# Mutating an antibody Fv against a Streptomyces acyl carrier protein

Target, a Streptomyces acyl carrier protein: MRAEAAATIRAFLARRFPDETVEDGQDIFATGLATSLFTMELVRFVERTFGFEVPDRELQMSSFRSIDAMADLVVRMDTASATG

Starting Fv: VH: QVQLVQSGGEVKKPGASVKVSCKASGYRSNIAGASWVRQAPGQGLEWMGWIQRLDNETNYEQKFQGRVTMTTDTSTGTAYMELRSLTSDDTAVYYCARATMYYLGGKPGVLIRVWGQGTTVTVSS VL: DIQLTQSPDSLAVSLGERATINCKSSQSLYNEYLGQNLLAWYQQKPGQPPKLLIYWASTRESGVPDRFSGSGSGTDFTLTISSLQAEDVAVYYCQQSYSSTATFGGGTKVDIK

The site spans helical target residues around E4–R15, R44–F50 and M77–D78, plus the G51–E53 loop and the C-terminal tail. Binder residues carry VH or VL and are numbered sequentially along each chain, not by an antibody scheme; unprefixed residues are the target's. All structures and binding effects here are computed, with none measured in a laboratory.

## Trial 1: VH R28N/M101I

VH R28 (CDR-H1) has no consistent contact, while the VH M101 backbone (CDR-H3) hydrogen-bonds to T49. Predicted binding is much weaker than for the starting design. VH N28 reaches M77, but VH I101 keeps only the backbone-to-backbone bond, and VH Y103 leaves F45. Branching may distort CDR-H3, though neither mutation is isolated.

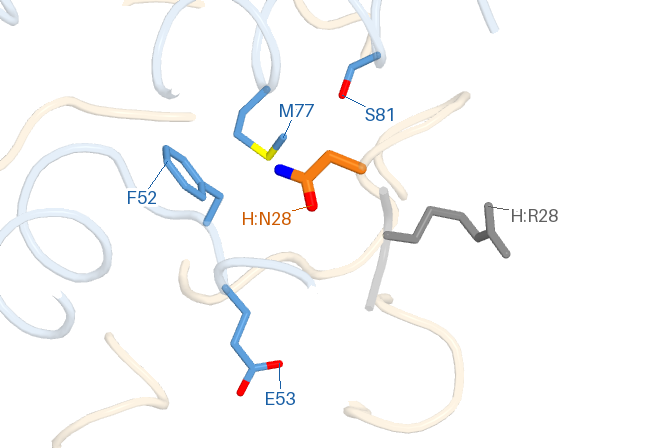
VH R28N near F52, E53, M77 and S81, old binder overlaid on the new pose, with the old side chain gray, the new orange and target residues blue. Here and below, any dashes link polar atoms that lie close in one sampled model; the discussion ignores those that don't recur across predictions.

## Trial 2: VH A32P, VL Y33F

VH A32 (CDR-H1) rests on G51 and F52, with a backbone hydrogen bond to G51; VL Y33 (CDR-L1) lies against R15. Predicted binding is reduced. Both replacements keep their packing, but backbone bonds to G51 and E53 disappear. Proline lacks an amide hydrogen, which could explain the first loss, though not necessarily the outcome.

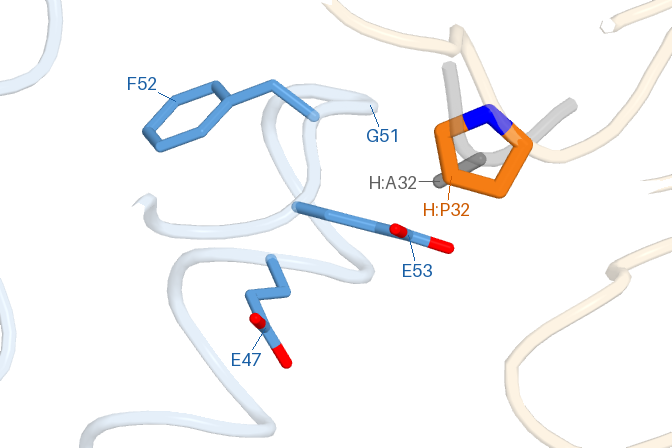
VH A32P with E47, G51, F52 and E53.

## Trial 3: VL Y33D

The VL Y33 ring offers R15 packing but no opposing charge. Aspartate outperforms it in silico and enters the running best. VL D33 stays against R15 and adds a salt bridge, the likely source of the gain.

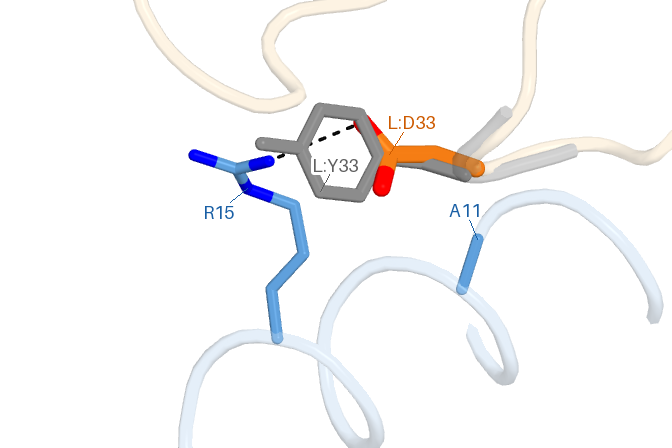
VL Y33D with A11 and R15.

## Trial 4: VH G26K/R98P, VL L34N

VH G26 hydrogen-bonds to the S81 backbone, VH R98 (CDR-H3) to the F50 backbone while pairing with D78, and VL L34 touches T8. Predicted binding is far weaker, and the complex cannot be placed reliably. Losing the D78 salt bridge is one plausible cause among several.

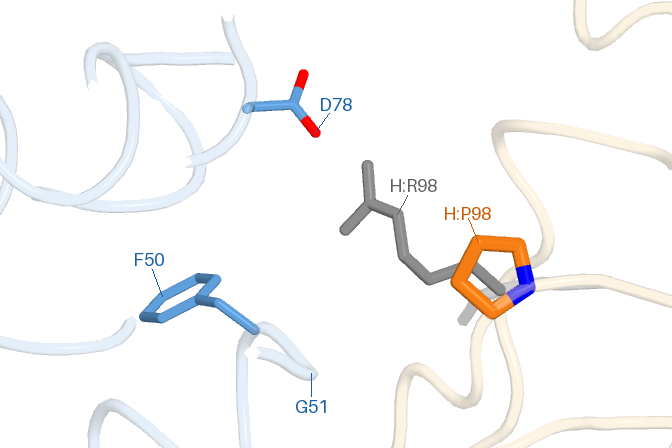
VH R98P with F50, G51 and D78, the variant overlaid on the earlier pose.

## Trial 5: VH I31D/R113N, VL D33S

VH I31 grazes G51 and F52; VH R113 and VL D33 form salt bridges with E4 and R15. The variant underperforms badly in silico, with no dependable pose. Neutralizing both charged partners probably contributes.

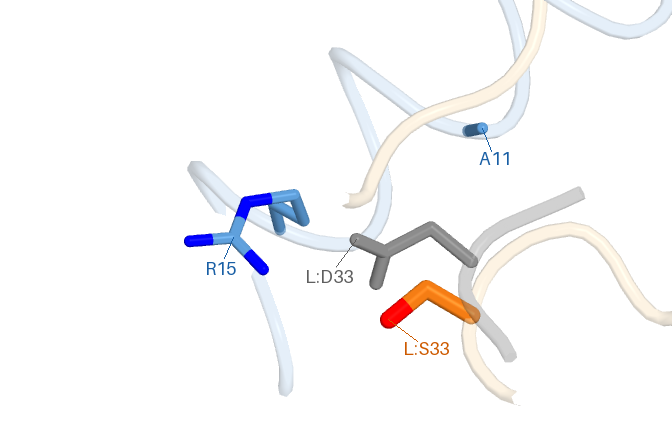
VL D33S with A11 and R15, the variant overlaid on the earlier pose.

## Trial 6: VH G105L

VH G105, in CDR-H3, only brushes R15. Predicted binding is weaker with leucine. Its contact stays marginal, and although VH T100 gains T49, VH Y103 loses F45. The loop may need glycine's flexibility.

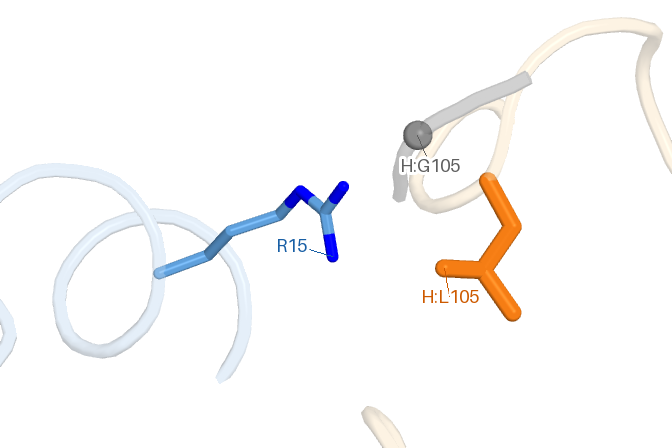
VH G105L beside R15.

## Trial 7: VH S29F/G33A

In CDR-H1, VH S29 skims F52, E53, P55 and M77, while VH G33 has no steady partner. Predicted binding is improved, and both mutations join the running best. VH F29 settles against F52 and M77, VH A33 grazes G51, and VH V2 gains a backbone bond to D78. Covering hydrophobic surface plausibly helps, but the credit cannot be divided.

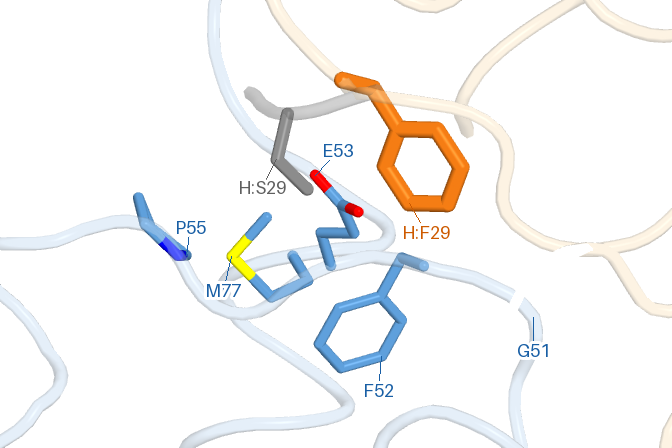
VH S29F with G51, F52, E53, P55 and M77.

## Trial 8: VH R53Q

VH R53 (CDR-H2) lies against E53 in a salt bridge. With glutamine, predicted binding is sharply reduced. VH Q53 finds no lasting contact, and backbone bonds to G51 and D78 vanish. A new pairing of VH E57 with R48 does not compensate, suggesting that the original bridge anchors this side of the interface.

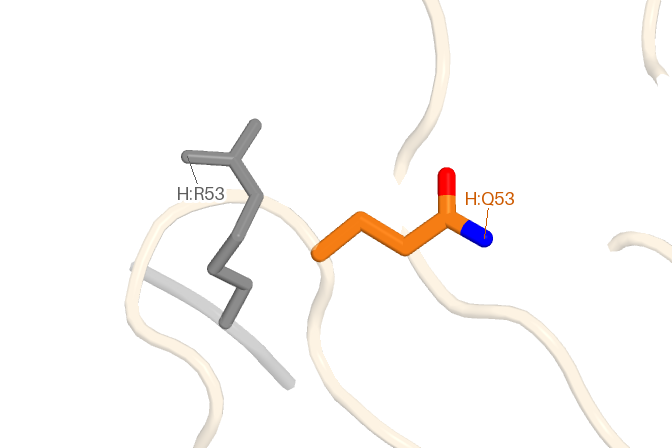
VH R53Q, old binder overlaid on the new pose, with no target residue close enough to draw.

## Trial 9: VH A33L/M101W

VH A33 sits lightly by G51, and VH M101 bonds to T49 through its backbone. Predicted binding is far weaker, leaving the pose uncertain. Either larger side chain might crowd this close backbone approach.

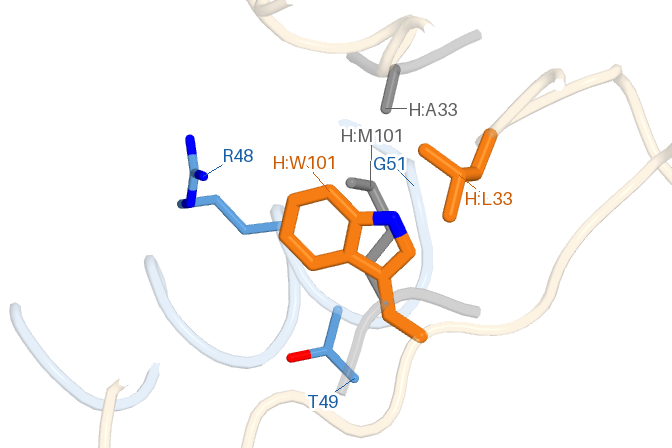
VH M101W/A33L with R48, T49 and G51.

## Trial 10: VH I31Y/L104E/G105P

VH I31 and VH G105 skim G51 and R15 respectively; VH L104 nestles against A11, F12, R15 and F45. The combination underperforms severely in silico and yields no trustworthy pose. Glutamate probably suits that largely hydrophobic patch poorly, and proline may also constrain the loop.

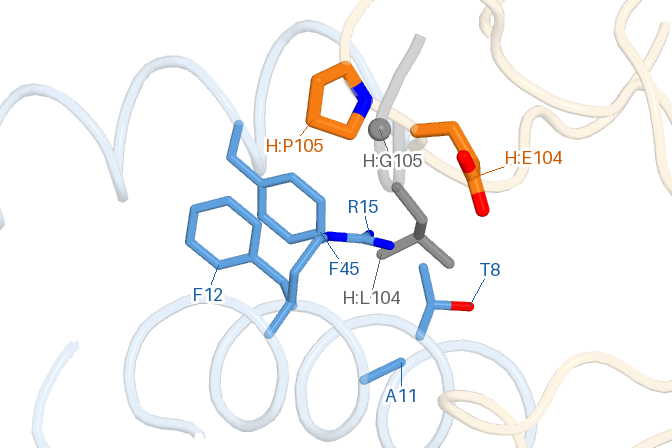
VH L104E/G105P with T8, A11, F12, R15 and F45.

## Trial 11: VH Y102F/Y103V, VL Y55G

VH Y102 hydrogen-bonds to E4 and touches T8, VH Y103 covers F45 and R48, and framework VL Y55 leans on E4. Predicted binding is greatly reduced, with no reliable placement. Removing a hydroxyl and two rings together may strip away too much contact.

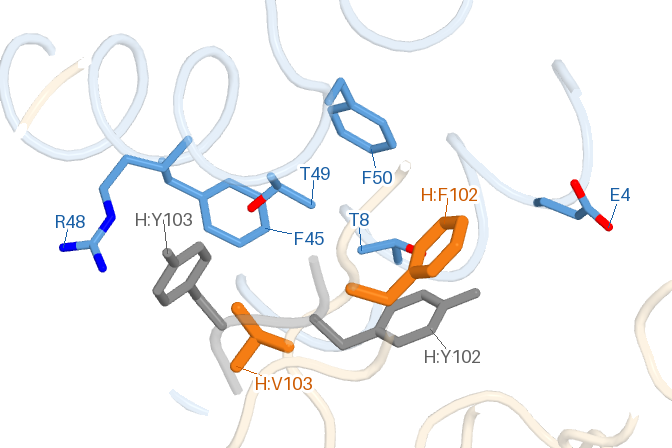
VH Y103V/Y102F with E4, T8, F45, R48, T49 and F50.

## Trial 12: VH Y27H/I31N, VL D33N

VH Y27 and VH I31 lightly contact A82 and G51, while VL D33 pairs with R15. Predicted binding is much weaker. VH H27 gains a hydrogen bond to the G84 backbone, but VH N31 stays peripheral and VL N33 merely grazes A11 and R15. The lost salt bridge is a likely contributor, alongside lost contacts with D78 and F52.

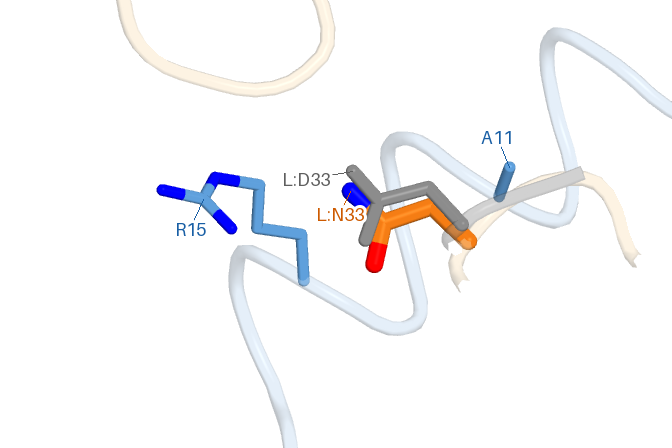
VL D33N with A11 and R15.

## Trial 13: VH Q52W

VH Q52 (CDR-H2) touches R48 and hydrogen-bonds to its backbone. Tryptophan underperforms by a wide margin in silico. It still meets R48 but loses the bond, and VH L54 leaves E47 and R48. The bulky ring probably displaces its neighbor.

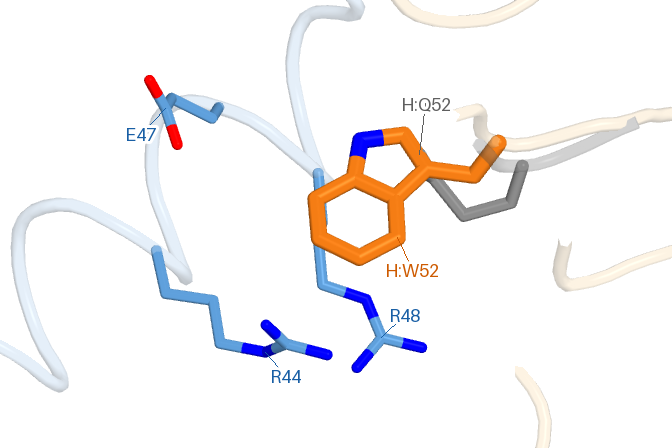
VH Q52W with R44, E47 and R48.

## Trial 14: VH A32P/A99V, VL Y55N

VH A32 contacts G51 and F52, VH A99 skims T49 and F50, and VL Y55 rests on E4. Predicted binding is stronger, so all three enter the running best. VL N55 adds a hydrogen bond to E4, VH V99 also grazes G51, and VH T100 meets T49. These gains may offset VH F29 leaving F52 and VL E61 nearing the like-charged E4. VH P32 keeps its packing without the G51 bond, as in trial 2, so proline's own contribution remains unresolved.

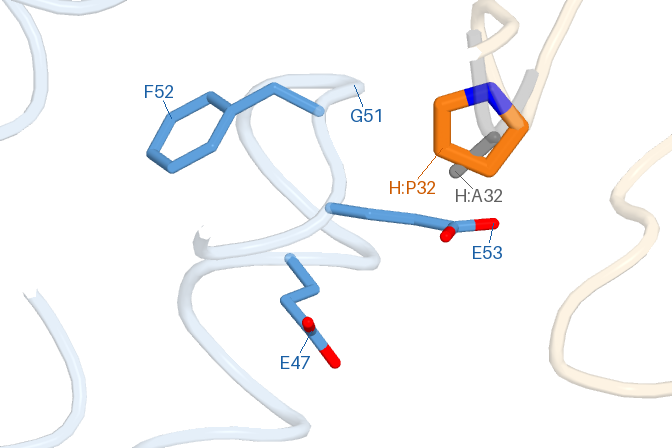
VH A32P with E47, G51, F52 and E53.

## Trial 15: VH R98A/Y102F

VH R98 pairs with D78, and VH Y102 touches T8. Predicted binding is drastically reduced, and the pose is unresolved. The missing salt bridge seems the likelier cause, although the lost hydroxyl may matter too.

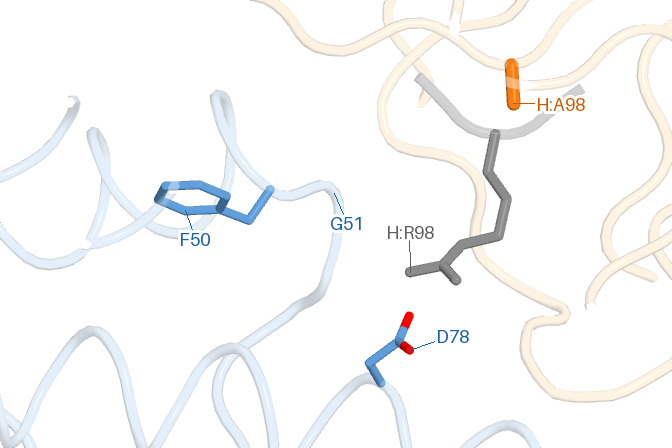
VH R98A with F50, G51 and D78.

## Trial 16: VH R98Y/L104V, VL L34T

VH R98 bridges to D78, VH L104 covers A11, F12 and F45, and VL L34 meets T8. The variant falls far short in silico, without a credible pose. Tyrosine cannot supply the charge, and the shorter side chains may leave gaps.

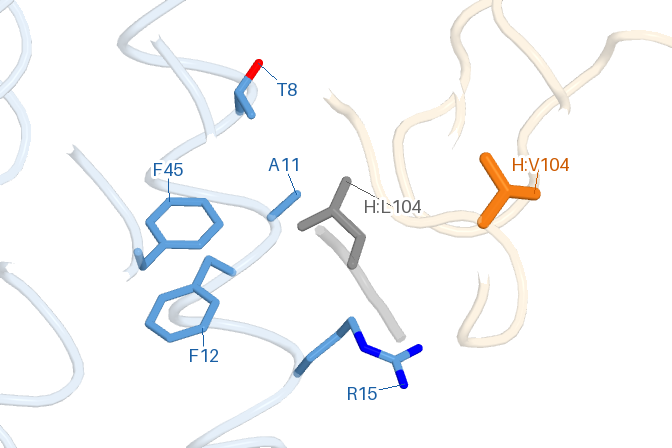
VH L104V with T8, A11, F12, R15 and F45, the variant overlaid on the earlier pose.

## Trial 17: VH Y103K

The VH Y103 ring lies across F45 and R48. Lysine gives weaker predicted binding. It only skims both, and VH M101 loses a hydrogen bond to T49. A flexible cation probably fits poorly beside an aromatic ring and an arginine.

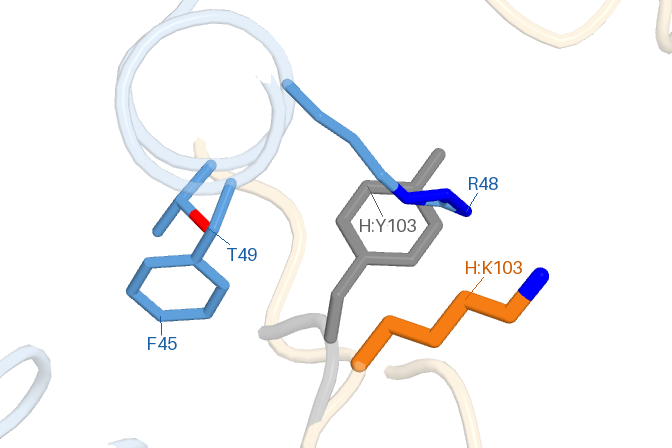
VH Y103K with F45, R48 and T49.

## The resulting design

The overall best comes from trial 14 and carries VH S29F/A32P/G33A/A99V and VL Y33D/Y55N. Its predicted binding is much stronger than at the start, and its interface is modelled with confidence.

Final Fv: VH: QVQLVQSGGEVKKPGASVKVSCKASGYRFNIPAASWVRQAPGQGLEWMGWIQRLDNETNYEQKFQGRVTMTTDTSTGTAYMELRSLTSDDTAVYYCARVTMYYLGGKPGVLIRVWGQGTTVTVSS VL: DIQLTQSPDSLAVSLGERATINCKSSQSLYNEDLGQNLLAWYQQKPGQPPKLLINWASTRESGVPDRFSGSGSGTDFTLTISSLQAEDVAVYYCQQSYSSTATFGGGTKVDIK

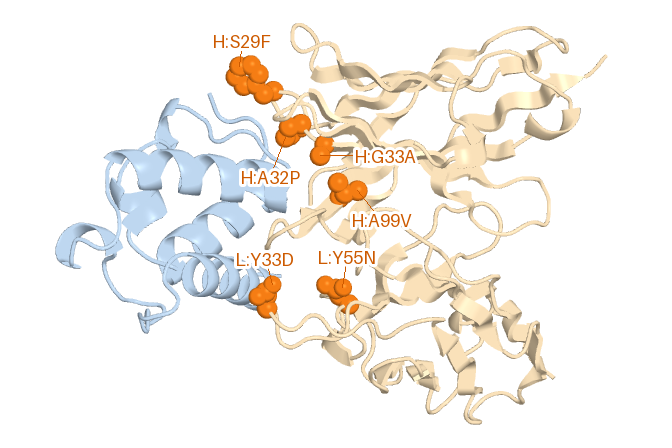
The final complex, target pale blue and binder pale orange, with side chains that differ from the start as orange spheres.

## What this target wants

The predictions favor opposite charges around a hydrophobic center. Single mutations support aspartate at VL 33 for R15 and arginine at VH 53 for E53. Arginine at VH 98 for D78 also looks important, though it was only replaced in combinations.

In the center, they favor an aromatic at VH 103 over F45 and R48 and, less directly, leucine at VH 104 against A11, F12 and F45. VH 52 suits a modest polar side chain that bonds to the R48 backbone, while the VH 101 backbone holds T49. Phenylalanine at VH 29 and asparagine at VL 55 belong to favored combinations but are untested alone.

The predictions argue against neutralizing the salt bridges, charging the hydrophobic center, or adding bulk at VH 52 or VH 105.